Designing a minibinder against nucleoside-diphosphate kinase

This site on nucleoside-diphosphate kinase mixes charged side chains with aliphatic and aromatic ones. The chemical problem for a 64-residue binder was to cover nonpolar surface while compensating the polar groups that lost their water.

Target sequence: MLERTFVMVKPDGVQRGLVGEIISRFEKVGLKMVGMKLLHASEKQANDHYVLTDEWVEKVGNNTRDSLTKKGIECKETNEEIAKGIHDGLKSYLRENPVVAIVFEGFHAIDIGRKIVGPTESRTAPVGTIRGDYSLDSYDLSTDLKRAVRNVIHASGDKADAEKEIALWFGGEDIYDYEKHDWTVMVKHKK

Starting binder sequence: SPLYETIYAFLNPENQKEFEELAKEHGIGDDDDDDDEEIFEIVKAFGLDGDDDRISALMAWLKR

Computed backbone of the complex, before any changes:
Amino acid sequence: MLERTFVMVKPDGVQRGLVGEIISRFEKVGLKMVGMKLLHASEKQANDHYVLTDEWVEKVGNNTRDSLTKKGIECKETNEEIAKGIHDGLKSYLRENPVVAIVFEGFHAIDIGRKIVGPTESRTAPVGTIRGDYSLDSYDLSTDLKRAVRNVIHASGDKADAEKEIALWFGGEDIYDYEKHDWTVMVKHKK
Amino acid sequence: SPLYETIYAFLNPENQKEFEELAKEHGIGDDDDDDDEEIFEIVKAFGLDGDDDRISALMAWLKR
Repeated sequence: MLERTFVMVKPDGVQRGLVGEIISRFEKVGLKMVGMKLLHASEKQANDHYVLTDEWVEKVGNNTRDSLTKKGIECKETNEEIAKGIHDGLKSYLRENPVVAIVFEGFHAIDIGRKIVGPTESRTAPVGTIRGDYSLDSYDLSTDLKRAVRNVIHASGDKADAEKEIALWFGGEDIYDYEKHDWTVMVKHKK
Repeated sequence: SPLYETIYAFLNPENQKEFEELAKEHGIGDDDDDDDEEIFEIVKAFGLDGDDDRISALMAWLKR
């Protein structure tokens, strides 16, 4: 019920000066900030944030070969080379500028965080979401520019991801407990 | 379909469930290779939060 989620202002969000606006949106819905860092992602943090599994490496390679075969094109890359190329691009994005890593705590924090952020494609994201209000990228544009979307912010997708991401970016000494007054009003018992 | 399975393997459990539901609504099954274009359109149309960097990187890779 009460849970924590990981939120990260991505390098483009930091460079564009959107950090304060982003924090405001999370706090105004009643989520409590319990940790925050401005940092350059380390090689290990970038590597571990974008986990590569052996299963995924195999599937992406097989899919690439199948797609190229349907076009009459021989795939010259190994599964590992394909996965490394994708992974290197993701790490390069995450490390291009500082990020702001944040832990928010609250009821439904993971679902609310995802709702505030909006869907992956900013061009079609609803007005009122961070991505809909402050970003314009699209799958078409990112494909043309041969890179992942640049969409300002990350929020953990589920509980397992939140736990892993919090542990990757924060130590126990970086997380604080304190009373958030909003909850005395917002989360009231029946008298 | 290898594309379906590749996308599915990237997704967290909540997004996997959502992707399965959307695929069923569009008549996309486990054994239909002809649906690749429709699978791409499902990914584009629906937000799969928490997985977006990896999925959009994969999309850009496959369209090269």

All structures and outcomes came from computation, and none was measured in the laboratory. Each trial applied its edits, always in the binder, to the best design so far and was compared with it.

Trial 1. Changing phenylalanine 10 to leucine, glutamate 14 to lysine and serine 56 to aspartate lowered predicted affinity, and the variant could not be placed reliably. Phe10 had rested against target Trp56, and Glu14 had paired with target Arg114. Binder Ser56, in helix 4, had nestled among target Tyr139, Ala148 and Val149, hydrogen-bonding to the Val149 backbone. Lysine may have repelled the arginine, or aspartate may have been costly to bury. The edits were discarded.

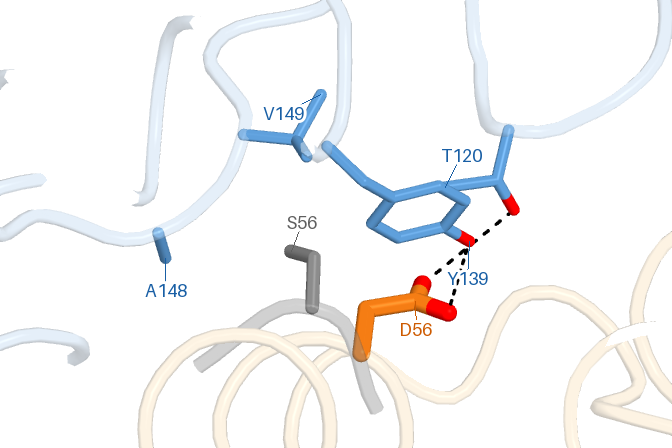
Serine 56 to aspartate near target Tyr139, Ala148 and Val149, with the old side chain gray, the new one orange and target residues blue. Only one of the repeated predictions is pictured each time, with dashes for its possible hydrogen bonds; only those that persist from model to model count as bonds in the text.

Trial 2. With isoleucine 55 to valine and serine 56 to valine, predicted affinity was lower and the binding geometry uncertain. Ile55 had made no lasting target contact, which cast suspicion on position 56, where valine replaced a hydroxyl with a branched hydrocarbon. Neither edit was kept.

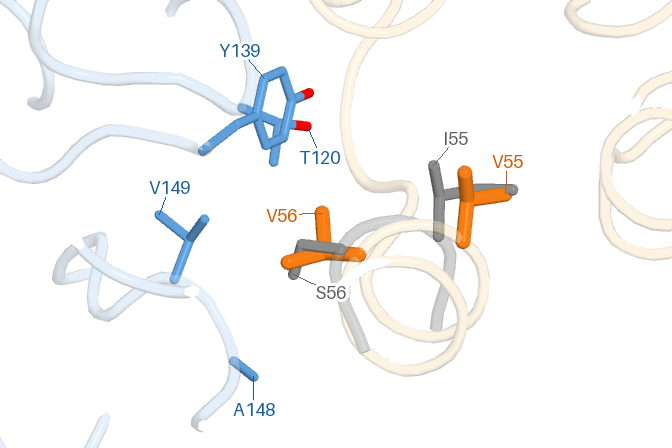
Serine 56 to valine and isoleucine 55 to valine, with target Tyr139, Ala148 and Val149.

Trial 3. Aspartate 52 to asparagine, serine 56 to isoleucine and leucine 58 to valine also gave lower predicted affinity, without a dependable model. Loop residue Asp52 had formed a salt bridge with target Arg131, which neutral asparagine could not reproduce. Leu58 had touched target Val60. Lost charge, shorter reach or crowding at position 56 could each have contributed, and the starting design remained.

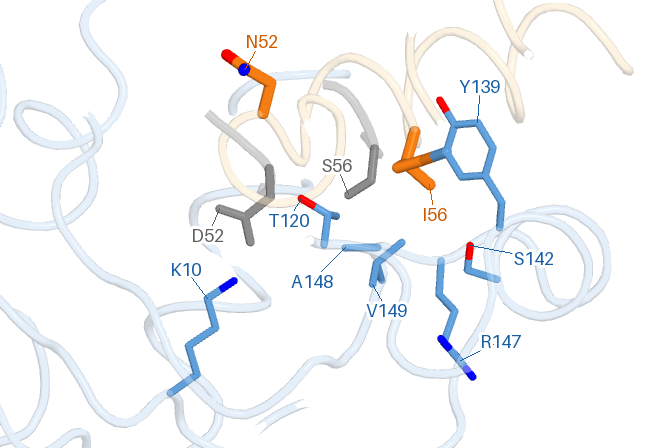
Serine 56 to isoleucine and aspartate 52 to asparagine, with target Thr120, Tyr139 and Val149.

Trial 4. Predicted affinity fell after glycine 47 to leucine, aspartate 53 to glutamate and serine 56 to leucine, and no trustworthy complex emerged. Gly47, in a loop, had only grazed target Pro119, whereas Asp53 had paired with target Lys10 and hydrogen-bonded to target Tyr50. Glutamate preserved the charge but may have overreached these partners, while leucine again enlarged position 56. The variant was dropped.

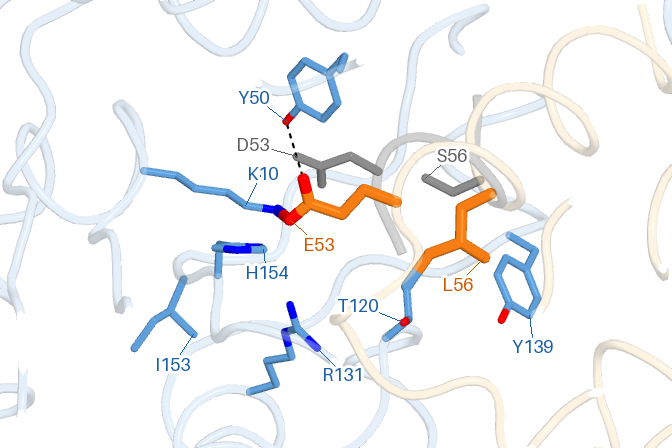
Aspartate 53 to glutamate and serine 56 to leucine, with target Lys10, Tyr50 and Tyr139.

Trial 5. Glutamate 5 to lysine, leucine 48 to methionine and aspartate 52 to alanine lowered predicted affinity and left the binder's position in doubt. Leu48 had been peripheral, but Glu5 and Asp52 had paired with target Lys59 and Arg131, respectively. Removing acids that faced basic residues was a plausible cause. These edits were set aside.

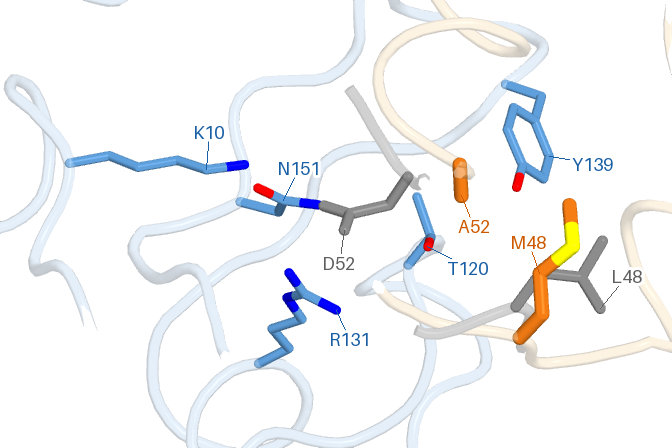
Aspartate 52 to alanine and leucine 48 to methionine, with target Thr120, Arg131 and Asn151.

Trial 6. Alanine 9 to isoleucine, glutamate 18 to arginine and glycine 50 to proline gave much higher predicted affinity, and the binder shifted. In helix 1, Ala9 had touched target Lys59; Ile9 lay across target Val60, Asn63, Thr64 and Ser67, with a backbone hydrogen bond to Asn63. Gly50 had skimmed the surface, whereas Pro50 made a backbone hydrogen bond to target Thr120. Position 18 stayed clear of the target. Binder Glu5 now engaged target Ser67 and Lys71, while binder Thr6 lost its hold on Lys59. Broader nonpolar contact and a stiffer loop probably helped, although their effects were not separated. This became the best design so far.

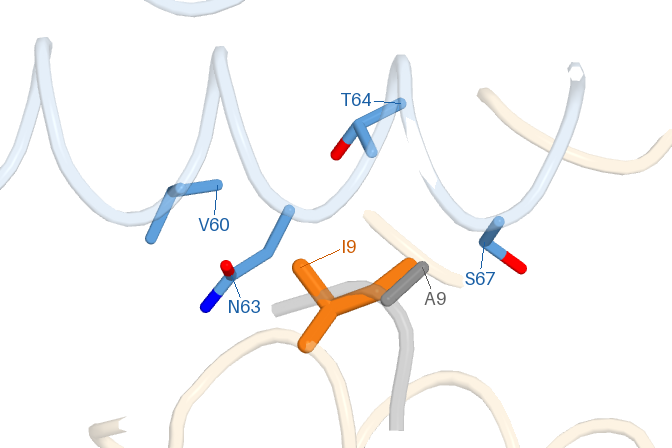
Alanine 9 to isoleucine, with the old binder laid onto the new pose beside target Val60, Asn63, Thr64 and Ser67.

Trial 7. Serine 56 to phenylalanine, leucine 62 to proline and arginine 64 to lysine made predicted affinity much lower, with no reliable placement. The ring may have overfilled the serine's niche, and proline, lacking an amide hydrogen, could have disrupted helix 4. Arg64 had paired with target Glu77, a role lysine might in principle have retained. Nothing was carried forward.

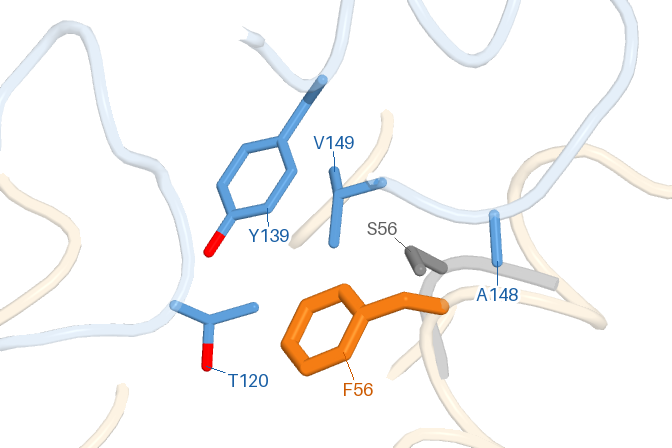
Serine 56 to phenylalanine, with target Tyr139, Ala148 and Val149.

Trial 8. Predicted affinity was lower with asparagine 12 to aspartate, aspartate 36 to serine and methionine 59 to alanine. Asp12 gained a salt bridge with target Lys59, and Ser36 removed a like charge near target Glu121. However, binder Met59 had lain against target Tyr139 and Thr143, while alanine merely brushed Thr143. The lost packing apparently outweighed the better charge pairing, and the edits were dropped.

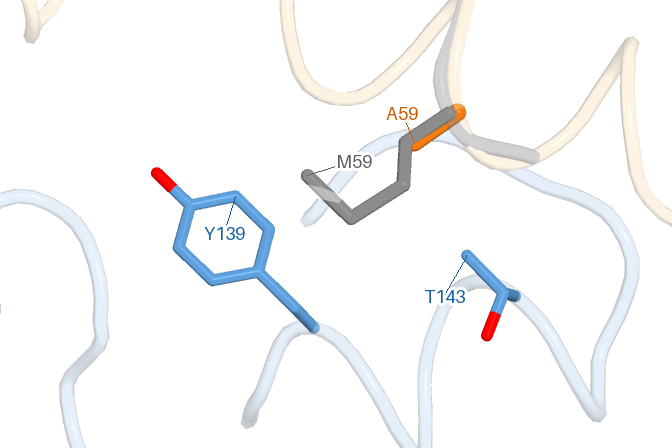
Methionine 59 to alanine, with target Tyr139 and Thr143.

Trial 9. Phenylalanine 40 to glutamine and arginine 54 to histidine lowered predicted affinity. In helix 3, Phe40 had leaned on target Tyr139, which glutamine scarcely reached. His54 kept the arginine's hydrogen bond to the target Val51 backbone and its contacts with target Trp56 and Leu90, and added packing against target Tyr50 and Val51. The contacts did not clearly explain the decline, and neither edit was retained.

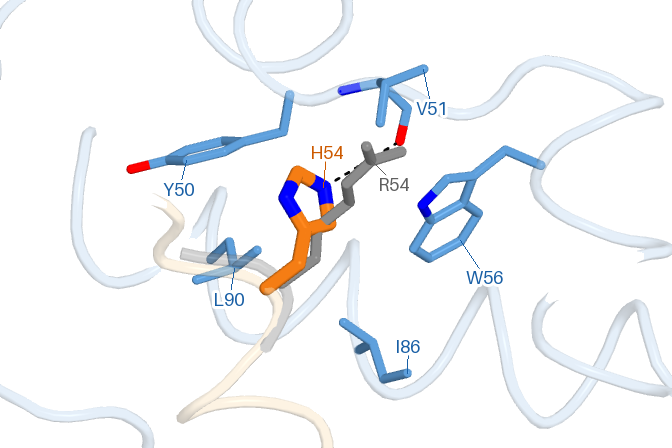
Arginine 54 to histidine, with target Tyr50, Val51, Trp56 and Leu90.

Trial 10. After tyrosine 8 to leucine, aspartate 53 to tyrosine and tryptophan 61 to phenylalanine, predicted affinity was much lower and the complex could not be modelled with confidence. Tyr8 had been marginal. Tyrosine at 53 removed the charge facing target Lys10, while phenylalanine offered less surface than Trp61 had spread over target Thr64, Leu68, Glu77 and Ile82. Either loss could have mattered, and the variant was discarded.

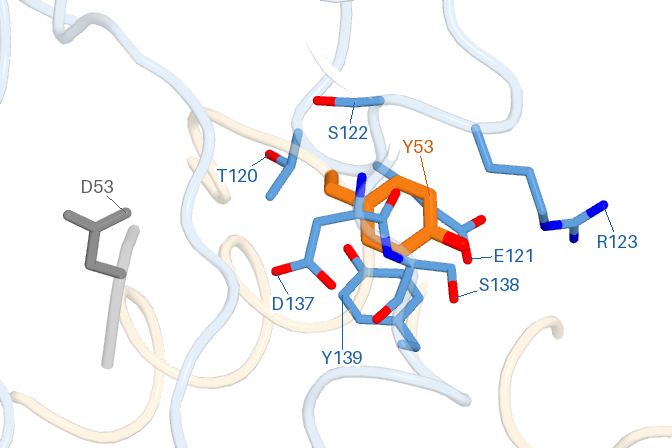
Aspartate 53 to tyrosine, with the variant laid onto the earlier design's pose near target Thr120, Glu121 and Tyr139.

Trial 11. Glutamate 5 to lysine, glutamine 16 to tyrosine and arginine 54 to isoleucine likewise gave much lower predicted affinity and an uncertain geometry. Gln16 had hardly met the target. Lys5 may have repelled target Lys71, and the side chain of Ile54 could not donate a hydrogen bond to target Val51. The best design so far was unchanged.

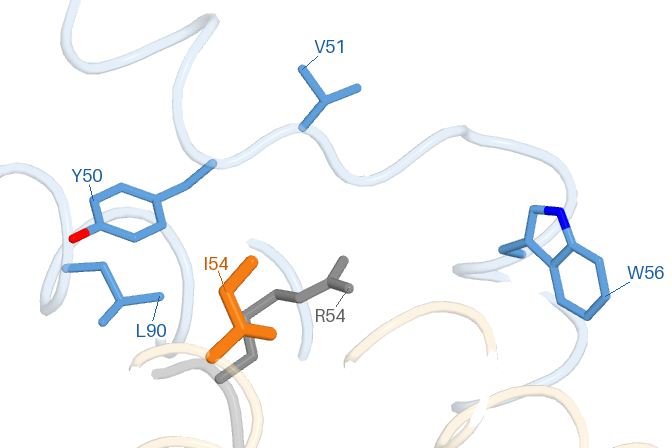
Arginine 54 to isoleucine, with target Tyr50, Val51, Trp56 and Leu90.

Trial 12. Phenylalanine 10 to methionine and asparagine 12 to glutamate raised predicted affinity. Met10 gave up the ring's contact with target Trp56 but kept a backbone hydrogen bond to target Lys59. Asn12 had only grazed that lysine, whereas Glu12 lay along it and formed a salt bridge. Binder Leu58 also gained contact with target Val60. Any of these changes might have contributed, and both edits were kept.

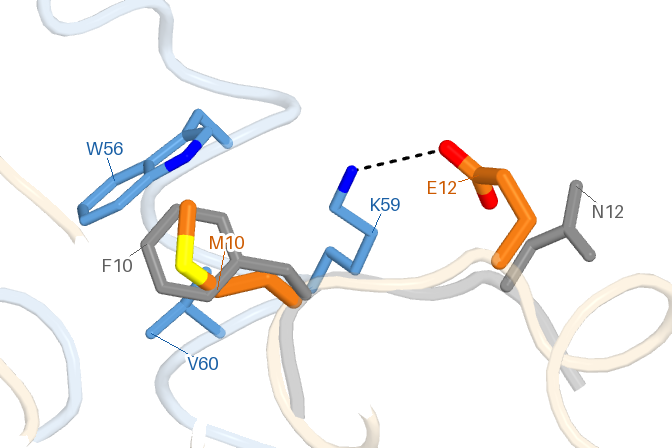
Phenylalanine 10 to methionine and asparagine 12 to glutamate, with target Trp56, Lys59 and Val60.

Trial 13. Predicted affinity was higher with lysine 24 to alanine, phenylalanine 40 to leucine and leucine 48 to isoleucine. None of these positions had been in steady contact with the target in the best design so far, and only Leu40 now brushed it, at Tyr139. Binder Leu3 settled against that tyrosine, although binder Asp33 approached the like charge of target Asp140. The cause was unclear and possibly indirect. All three edits were carried forward.

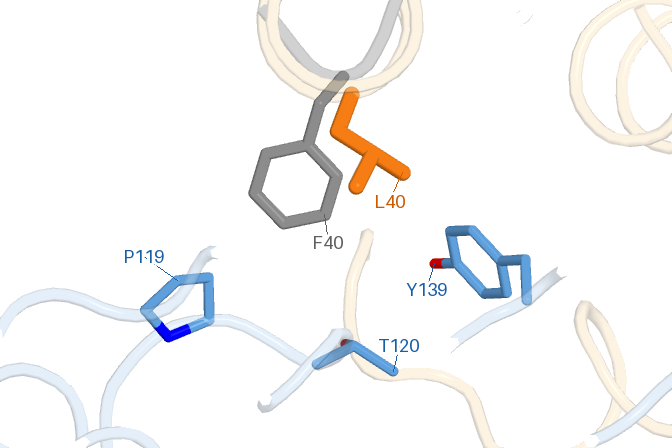
Phenylalanine 40 to leucine, with target Pro119, Thr120 and Tyr139.

Trial 14. Glutamate 12 to asparagine, isoleucine 55 to leucine and methionine 59 to alanine left predicted affinity much lower. The salt bridge to target Lys59 disappeared, Leu55 came into faint contact with target Tyr139, and Ala59 touched that tyrosine but lost target Thr143. A new salt bridge from binder Asp51 to target Arg114 did not compensate. As in trial 8, shortening the methionine was a plausible cause, and the edits were dropped.

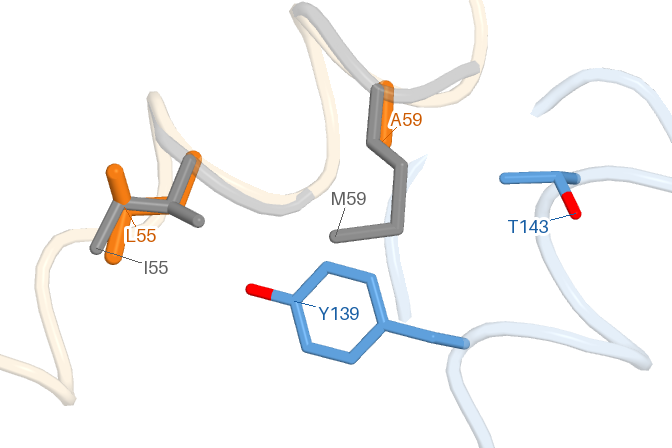
Methionine 59 to alanine and isoleucine 55 to leucine, with target Tyr139 and Thr143.

Trial 15. With threonine 6 to alanine and glutamate 12 to asparagine, predicted affinity was essentially unchanged. Position 6 had no steady contact before or after, and Asn12 again lost the salt bridge to target Lys59. That bridge therefore seemed dispensable, which pointed toward Met10 for the gain in trial 12 and toward positions 55 and 59 for the loss in trial 14. Neither edit was adopted.

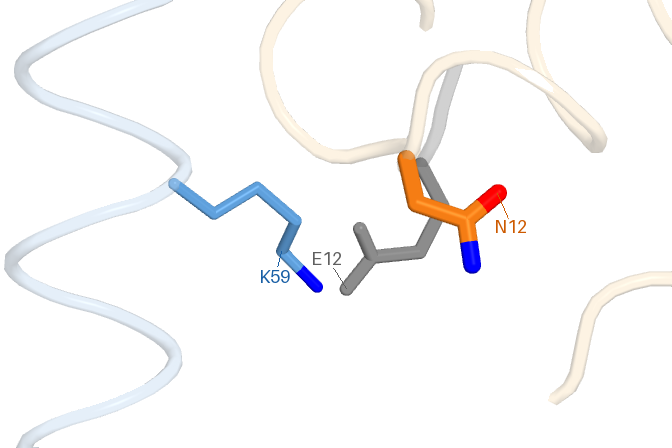
Glutamate 12 to asparagine, with target Lys59.

Trial 16. Leucine 11 to valine and leucine 40 to proline lowered predicted affinity. Val11 preserved a backbone hydrogen bond to target Asn63, and Pro40 lost only a faint contact with target Tyr139. These small differences explained little, although proline may have distorted helix 3. The edits were discarded.

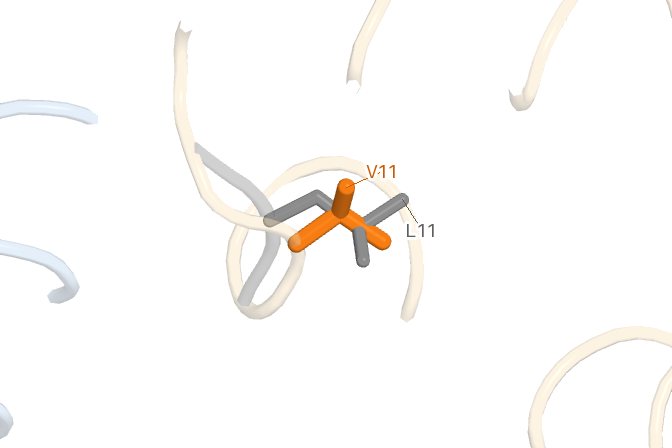
Leucine 11 to valine, with no target residue close enough to be drawn.

The best design overall came from trial 13 and included the edits of trials 6 and 12. Its interface was modelled with confidence, and its predicted affinity was much higher than at the start.

Final binder sequence: SPLYETIYIMLEPENQKRFEELAAEHGIGDDDDDDDEEILEIVKAFGIDPDDDRISALMAWLKR

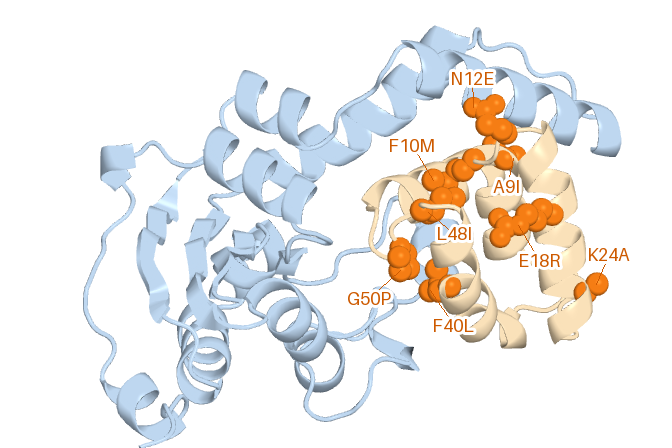
The final complex, with the target pale blue, the binder pale orange and side chains that differ from the start as orange spheres.

The predictions favored a binder anchored by helix 4, although edits made in groups left each residue's share uncertain. That helix offered a short acid at 53 for target Lys10 and Tyr50, arginine at 54 for the target Val51 backbone, and a small serine at 56 beside target Val149. Long, nonpolar Met59 covered target Tyr139 and Thr143, and the broad ring of Trp61 reached target Leu68, Ile82 and Ile86. In helix 1, the favored design had an acid at 5 facing target Lys71, a branched hydrocarbon at 9 over target Val60 and Thr64, and methionine at 10. Its loop held Pro50 between Asp49 and Asp51, which paired with target Arg114 and Arg131, respectively. The predictions disfavored variants that enlarged position 56, shortened position 59, replaced Asp53 or Arg54, removed acids facing the target's basic residues, or put proline within helix 3 or 4.